Client: The target is a bacterial glycosyl hydrolase, with this sequence: MHGRLLCMIFLGIIAANFAQNSAMAEEYSAYLMAYFGPEEKLHYAWSHDACNWTALNNGRPVWSPPFVRDPFINRVNGKFHLVHTTGWTGTTIGHWESDDLIHWEGGEIQVVDASKQKCWAPEFFHCDIEDVFYVFWASMHEDNHHAMYYLKTRDWKNIKPGDSAVFFNIGIHDIDLTIVQHNGTYYAFHKPGDVDDRMGNRLSTSSSLDPAADSFAKDGHGKVVFADETKPTEGPQVIQLIGQQKWHVYGDPFHAPLEAWETTDFSAFRKITVQTPQGAKHCSVIPITQSELDALLARYPAD

The starting design is a 72-residue minibinder: SKLEKISEDFMEKIFKKLEEDEIDEDDLDDILEEFKDLLKENNEDGNKNEVTGLYKDFEDMLYDEFEKKEFQ

This is the structural model for those sequences.
Amino acid sequence: MHGRLLCMIFLGIIAANFAQNSAMAEEYSAYLMAYFGPEEKLHYAWSHDACNWTALNNGRPVWSPPFVRDPFINRVNGKFHLVHTTGWTGTTIGHWESDDLIHWEGGEIQVVDASKQKCWAPEFFHCDIEDVFYVFWASMHEDNHHAMYYLKTRDWKNIKPGDSAVFFNIGIHDIDLTIVQHNGTYYAFHKPGDVDDRMGNRLSTSSSLDPAADSFAKDGHGKVVFADETKPTEGPQVIQLIGQQKWHVYGDPFHAPLEAWETTDFSAFRKITVQTPQGAKHCSVIPITQSELDALLARYPAD
Amino acid sequence: SKLEKISEDFMEKIFKKLEEDEIDEDDLDDILEEFKDLLKENNEDGNKNEVTGLYKDFEDMLYDEFEKKEFQ
């Protein structure tokens, strides 16, 4: 190969990779909180620091009429996915897709038969290697306690009750599962408890999302990691700070303002001060771009 | 189940009182303790998990419905 041709091919590869990386980099510059309040509708708030939150739409719902509890939003392959609790009872979860966080297309998906009803606080983890969603929620299990159930889907189509299985079961009531991955470990925050001991949010780990390979249940009811809870918290939610090896973990102390902790390693947790929208409950937090924030502020203006 | 029936009847009674403004914030703990005692007393099979599930369902609904009225 002639040296000029090799130089042009090499420069072309470097320039294409640099241009591709540059074209992908509208940087995240803010955070979005999706939450619900007493009216059981979707709300938004935004923040620069994931500590001090400003409600969109003057604290009114940003989306009606759908019933929304426990909203979870995440970005997968350039598209936003929303899942949520559809009611106190029933066999469905909500699933919706959006390009802009403003216009949602979707509906309810039946994920269990009536024997496993009360499908609470659904979330998902997208495995990039498999290109598959792990979709999970808490459902009624034997003896009427909630256990963690899941299914796998690539495209959210043709889901049937038979696709679901136990994700993990710690032998007592357990709800509000959220999962993050760091350095090959999956960290699950979840809320065990019983009528005699509310317990609060706990941390369990696994090396795999496949429950046949490893299970969060190996950690029993999970590790106590949150110091100085006002009350035992539920509804855990994790956000990695933009450009940092640092996470904020939110907890819902039930009938009180949200509380949060920071960690750099999921071993040590330090309580931090947060200011959240009035009435905000179990939330979901993601990073967003300035363009996305500007569009949300234009659509859902504050006073 | 019998516990589910008991739970439904209790919830109906309490939510009717809530609609009629007969329940204050100070009443909520007493209502929840009454409900817990009712479930435990009627738990013939000794199934703590069923009691826990029904109690948690009611606790969440009670506080949410109370907050809904206060928010309005």
């Amino acid at each position: 190969m002639h040296g000029r041709l090799l130089c042009m091919i090499f420069l072309g590869i470097i320039a294409a990779n640099f241009a591709q990386n540059s074209a992908m980099a509208e940087e995240y510059s803010a955070y979005l909180m999706a939450y619900f309040g007493p009216e059981e509708k979707l709300h938004y708030a935004w923040s620069h620091d994931a500590c001090n939150w400003t409600a969109l739409n003057n604290g009114r719902p940003v989306w009606s009429p759908p019933f929304v509890r426990d909203p979870f939003i995440n970005r997968v392959n350039g598209k936003f996915h929303l899942v949520h609790t559809t009611g106190w009872t029933g066999t469905t979860i909500g699933h919706w897709e959006s390009d802009d966080l403003i216009h949602w297309e979707g509906g309810e998906i039946q994920v269990v038969d009536a024997s496993k009803q009360k499908c609470w606080a659904p979330e998902f983890f997208h495995c990039d290697i498999e290109d598959v969603f792990y979709v999970f929620w808490a459902s009624m299990h034997e003896d009427n306690h909630h256990a963690m159930y899941y299914l796998k889907t690539r495209d959210w189509k043709n889901i049937k009750p038979g696709d679901s299985a136990v994700f993990f079961n710690i032998g007592i009531h357990d709800i509000d599962l959220t999962i993050v991955q760091h350095n090959g470990t999956y960290y699950a925050f979840h809320k065990p408890g019983d009528v005699d001991d509310r317990m609060g949010n706990r941390l369990s780990t696994s090396s795999s999302l496949d429950p046949a390979a490893d299970s969060f249940a190996k950690d029993g009811h999970g590790k106590v990691v949150f110091a100085d809870e006002t009350k035992p918290t539920e509804g855990p939610q994790v956000i990695q700070l933009i450009g940092q090896q640092k996470w904020h973990v939110y907890g819902d102390p039930f009938h009180a303002p949200l509380e949060a902790w920071e960690t750099t390693d999921f071993s040590a947790f330090r309580k931090i001060t947060v200011q959240t929208p009035q009435g905000a409950k179990h939330c979901s937090v993601i990073p967003i771009t300035q363009s996305e924030l500007d569009a949300l502020l234009a659509r859902y203006p504050a006073d | 189940s019998k516990l589910e029936k008991i739970s439904e009847d209790f919830m109906e009674k309490i939510f009717k009182k809530l609609e009629e403004d007969e329940i204050d914030e100070d009443d909520l703990d007493d209502i929840l303790e009454e409900f817990k005692d009712l479930l435990k007393e009627n738990n013939e099979d000794g199934n703590k998990n069923e009691v826990t599930g029904l109690y948690k369902d009611f606790e969440d609904m009670l506080y949410d419905e109370f907050e809904k009225k206060e928010f309005q």

What is the site like?

Consultant: It is mostly loops, mixing aromatic residues such as Trp88, Trp120 and Phe254 with charged ones such as Arg69, Asp194, Arg198 and Glu234. The binder meets it mainly through helix 3. All structures and outcomes here are computed, and only experiments could confirm them.

Client: Call the best design so far the parent. What does p.Lys56Asp do to it?

Consultant: Binder Lys56, on helix 3, rests against target His173, near the similarly charged Arg198. The prediction is essentially unchanged, so the parent stays. Asp56 forms a salt bridge with Arg198, but matching the charge apparently isn't enough.

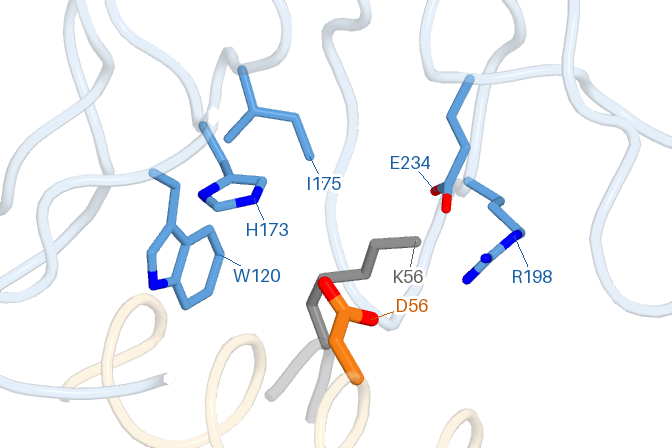
Close-up of p.Lys56Asp, with the old side chain gray, the new one orange, and target residues including His173 and Arg198 blue. In every panel, a dashed line is a polar contact in that particular model; the discussion ignores those that don't recur across predictions.

Client: What about p.Gly53Met with p.Asp60Tyr?

Consultant: On helix 3, Gly53 only grazes target Asn144 and His173, while Asp60 lies against target Trp88 and Phe254, close to the acidic Glu234. The modelled interface improves, making this candidate the parent. Met53 contacts target Met140 and Asn144. Tyr60 keeps both aromatic neighbours, adds target Trp120 and Ile175, and hydrogen-bonds to Glu234. Filling space and relieving repulsion probably help, though neither mutation can be credited alone.

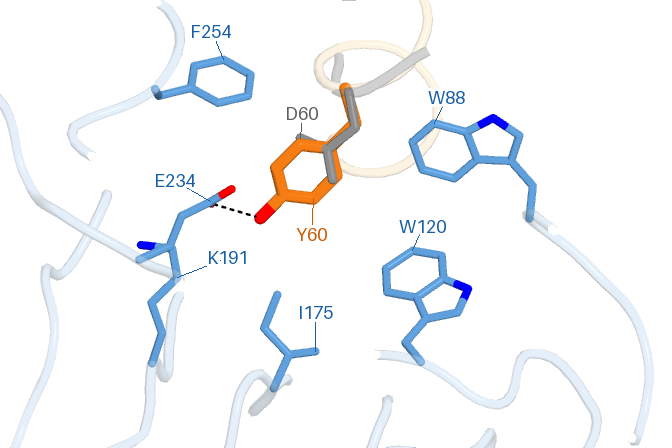
The p.Asp60Tyr mutation among target Trp88, Trp120, Ile175, Glu234 and Phe254.

Client: And p.Asn47Asp?

Consultant: Asn47, in the binder loop before helix 3, hardly reaches target Asn144. The calculation has no real preference, and the parent stands. Asp47 gains a hydrogen bond to Asn144, perhaps worth little in competition with water.

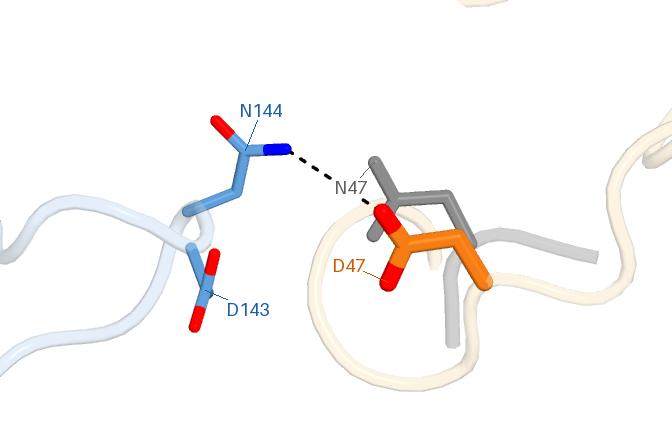
The p.Asn47Asp mutation beside target Asp143 and Asn144.

Client: How do p.Thr52Gln and p.Met61Phe fare together?

Consultant: Both are on helix 3. Thr52 touches target His173 and Asp194 and hydrogen-bonds to the Val195 backbone; Met61 brushes target Trp88. The pair is disfavored by the calculation and dropped. Gln52 keeps threonine's contacts, but Phe61 finds no steady partner, and binder Asn49 loses hydrogen bonds to target His145 and Gly171. That indirect loss may be the cost, whichever mutation causes it.

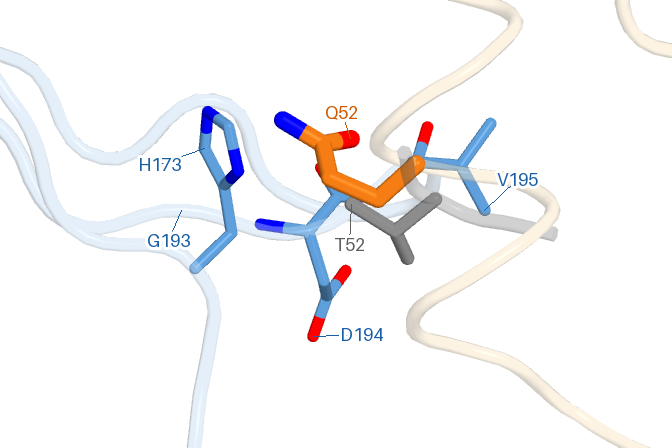
The p.Thr52Gln mutation near target His173, Asp194 and Val195.

Client: What happens with p.Glu67Met?

Consultant: Glu67, late in helix 3, touches target Pro38, hydrogen-bonds to His255 and pairs with Lys281. The candidate comes out level in the prediction and isn't kept. Met67 merely skims Pro38, suggesting those polar contacts bring little net benefit.

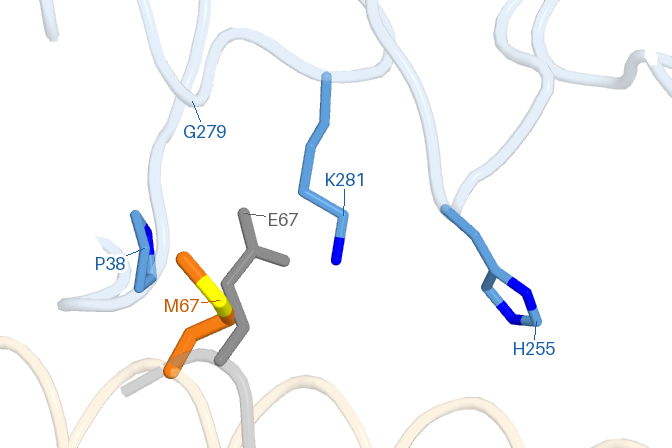
The p.Glu67Met mutation with target Pro38, His255 and Lys281.

Client: And p.Asn49Arg combined with p.Glu67Tyr?

Consultant: Asn49, early in helix 3, hydrogen-bonds to target Asp143, His145 and Gly171; Glu67 has the contacts just described. This combination is predicted to destabilize the complex, so the parent remains. Tyr67 bonds to the backbone of target Gly279 and Ala280, but Arg49 only leans on target Asn144, and binder Thr52 loses its hydrogen bond. Losing asparagine's network is a plausible cause, though it isn't isolated here.

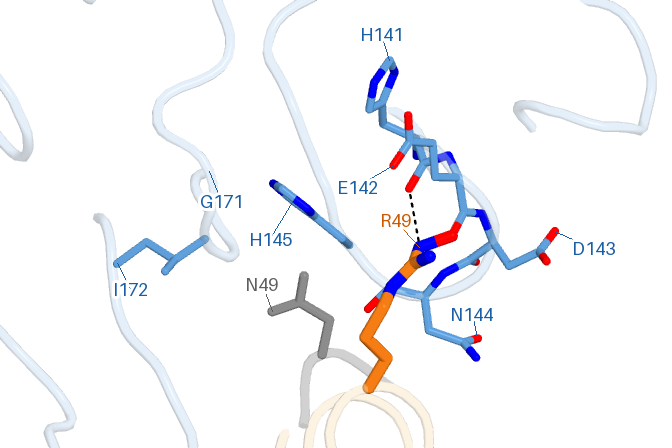
The p.Asn49Arg mutation amid target Asp143, Asn144, His145 and Gly171.

Client: What of p.Glu50Trp with p.Glu59Asn?

Consultant: These helix 3 glutamates rest on target Asn144 and Phe254, respectively. The modelled interface is about as good as before, and neither mutation is retained. Both new side chains make only glancing contact, and binder Asn49 and Thr52 lose hydrogen bonds. The contacts don't explain why this is tolerated.

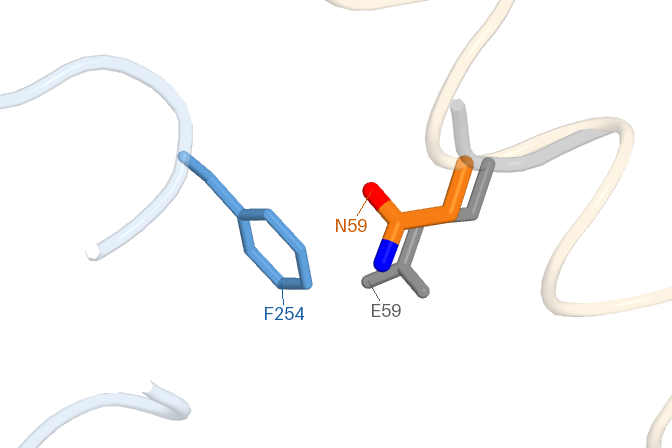
The p.Glu59Asn mutation next to target Phe254.

Client: How about p.Asp64Phe?

Consultant: Asp64, on helix 3, forms salt bridges with target Arg69 and Lys281, despite the target's acidic Glu40 nearby. The candidate comes out far behind in the prediction and is discarded. It has no reliable placement on the target, so its contacts are unknown. Presumably a bulky, uncharged ring suits this charged spot poorly.

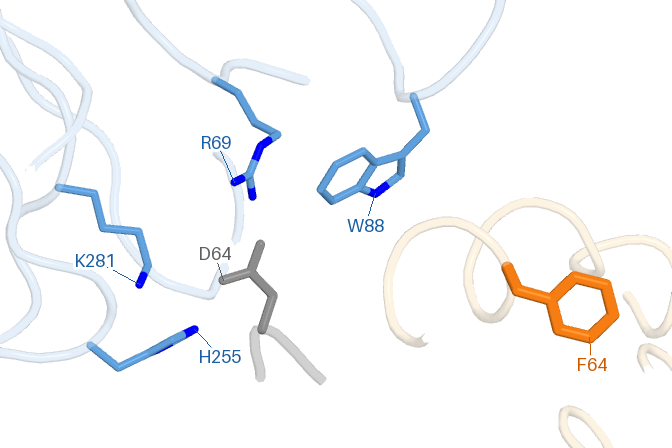
The p.Asp64Phe variant laid onto the parent's pose, with target Arg69, Trp88, His255 and Lys281.

Client: What does p.Glu50Leu do?

Consultant: Binder Glu50 lies against target Asn144. The mutation is favored by the calculation and joins the parent. Leu50 touches the same residue, so contacts don't explain the gain. Since tryptophan brought no advantage in the earlier pair, hydrophobicity alone may not be the reason.

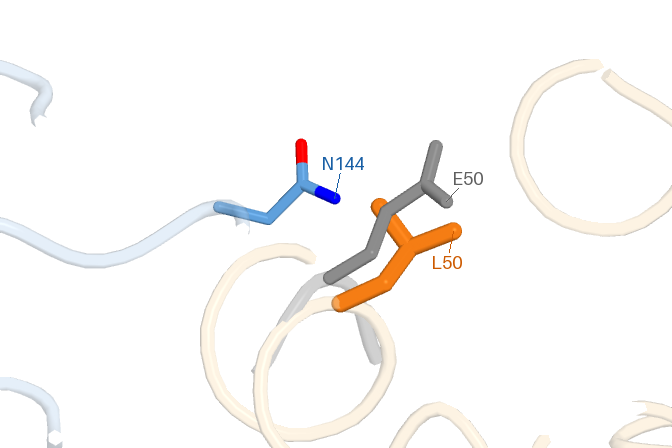
The p.Glu50Leu mutation beside target Asn144.

Client: And p.Lys56Phe?

Consultant: In the current parent, Lys56 forms a salt bridge with target Glu234. Replacing it is predicted to stabilize the complex, and this candidate becomes the parent. Phe56 nestles against target His173, Gly193, Asp194 and Arg198, while binder Lys48 gains contact with target Val195 and Asp196. Given that aspartate made no difference, this position seems to reward surface coverage more than charge pairing.

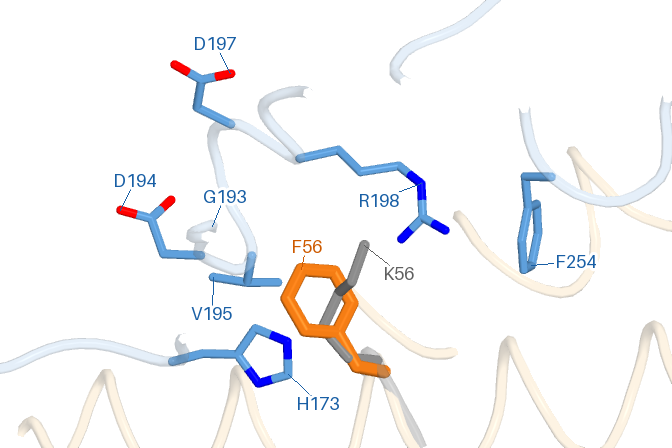
The p.Lys56Phe mutation among target His173, Gly193, Asp194 and Arg198.

Client: How does p.Glu59Gln compare?

Consultant: Binder Glu59 now pairs with target Arg198 and touches Phe254. The prediction barely moves, leaving the parent in place. Gln59 still touches Phe254 and hydrogen-bonds to Arg198, which may substitute for the salt bridge.

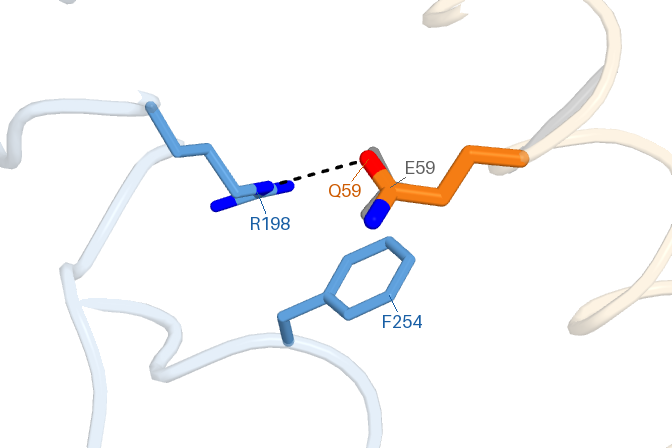
The p.Glu59Gln mutation with target Arg198 and Phe254.

Client: What about p.Asn49Gln?

Consultant: Binder Asn49 hydrogen-bonds to target His145 and the backbone of Asp143 and Gly171. The modelled interface deteriorates, so asparagine stays. Gln49 touches target Asn144 and His145 but makes none of those bonds. The amide is the same, so its extra methylene probably carries it out of position.

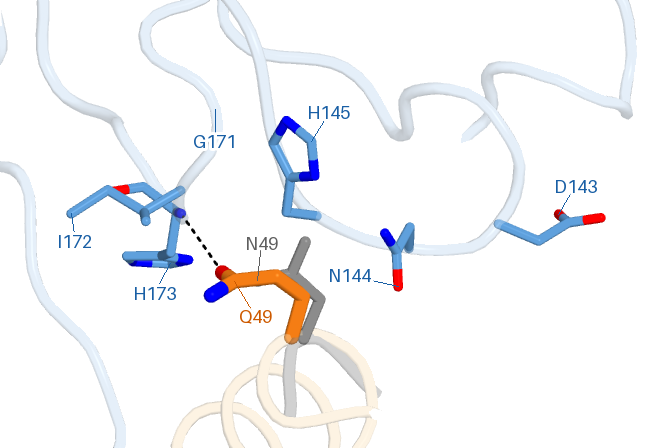
The p.Asn49Gln mutation near target Asp143, Asn144, His145 and Gly171.

Client: And p.Phe71Arg?

Consultant: Phe71, near the binder's C-terminus, sits on target Pro38. The calculation is indifferent, and the parent is unchanged. Arg71 sits there too, suggesting this contact doesn't need a ring.

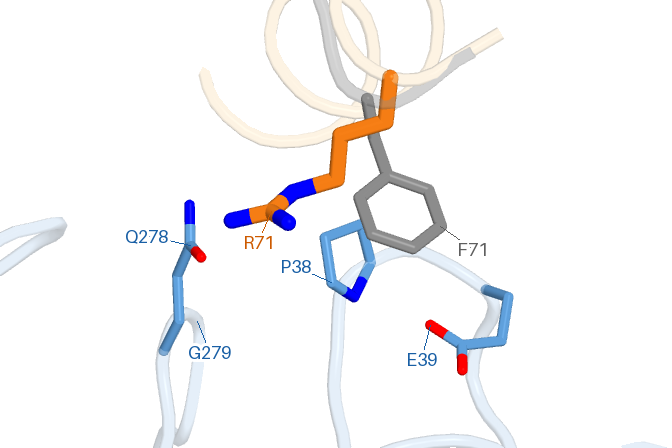
The p.Phe71Arg mutation beside target Pro38, Glu39, Gln278 and Gly279.

Client: What comes of p.Thr52Glu with p.Tyr60Met?

Consultant: Binder Thr52 touches target Asp194 and bonds to the Val195 backbone; binder Tyr60 contacts target Trp88 and Phe254 and bonds to Glu234. The pair is strongly disfavored by the calculation and set aside. Glu52 makes backbone hydrogen bonds but brings negative charge beside Asp194, and binder Lys48 loses its salt bridge to target Asp196. Met60 retains aromatic neighbours but lacks the bond to Glu234. Repulsion and the missing tyrosine could both contribute.

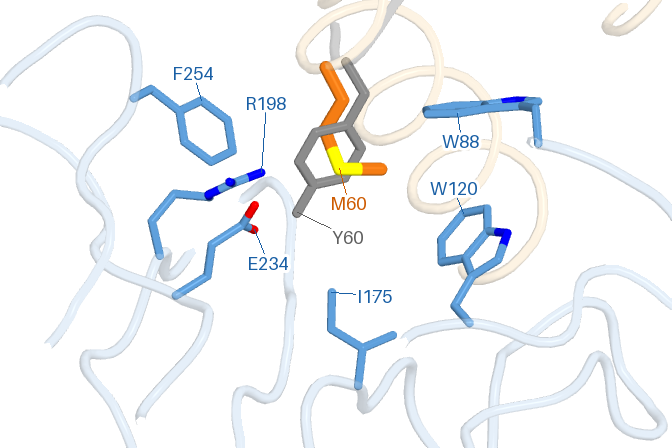
The p.Tyr60Met mutation among target Trp88, Trp120, Glu234 and Phe254.

Client: How does p.Met61Asp fare?

Consultant: Binder Met61 leans on target Trp88. This candidate roughly ties in the prediction and isn't adopted. Asp61 has no lasting contact with the target, so methionine's contribution is probably small.

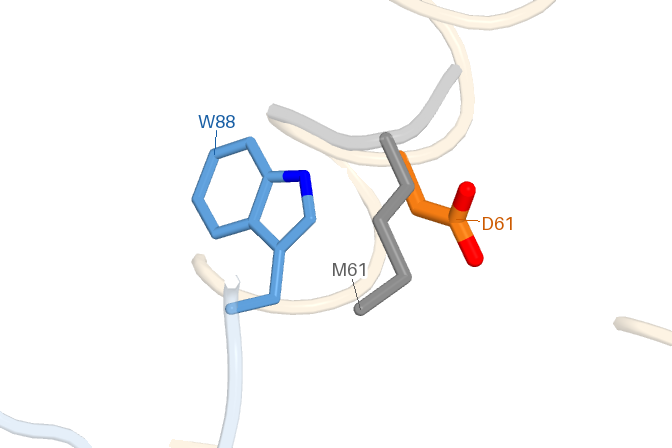
The p.Met61Asp mutation next to target Trp88.

Client: And p.Glu59Leu?

Consultant: Binder Glu59 has its salt bridge to target Arg198 and its contact with Phe254. Predicted stability is much the same, so the parent holds. Leu59 lies against both residues, again suggesting that charge is optional here.

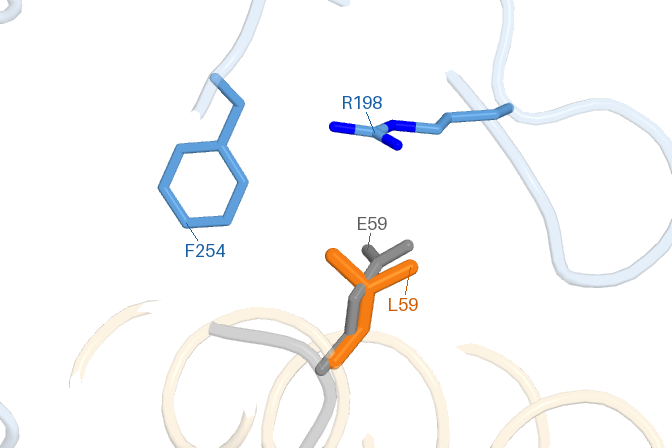
The p.Glu59Leu mutation beside target Arg198 and Phe254.

Client: Which design is best overall?

Consultant: The one carrying p.Glu50Leu, p.Gly53Met, p.Lys56Phe and p.Asp60Tyr. It comes out far ahead of the start in the prediction, with a confidently modelled interface: SKLEKISEDFMEKIFKKLEEDEIDEDDLDDILEEFKDLLKENNEDGNKNLVTMLYFDFEYMLYDEFEKKEFQ

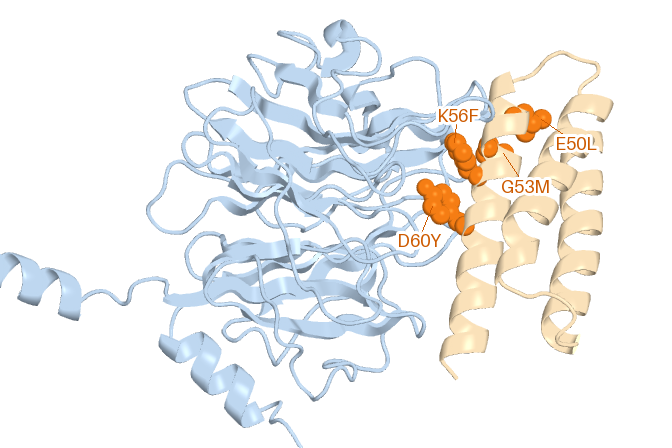
The whole final complex, with the target pale blue, the binder pale orange, and side chains that differ from the start as orange spheres.

Client: So what does this target want from a binder?

Consultant: The predictions favor a helix combining broad packing with a few well-placed polar groups. On the binder, that means phenylalanine at 56 against target His173 and Arg198, and leucine at 50. Methionine at 53 and tyrosine at 60 are favored as a pair, the first reaching target Met140 and the second joining the aromatic patch while bonding to target Glu234.

They also favor keeping short polar side chains: Asn49 for its hydrogen bonds, Asp64 facing target Arg69, and probably Thr52, although it changes only alongside other mutations. Binder positions 47, 59, 61, 67 and 71 look more forgiving, and an added polar contact there or at 56 need not help. The calculations argue against lengthening residue 49, placing a bulky nonpolar ring at 64, or combining an acid at 52 with the loss of Tyr60.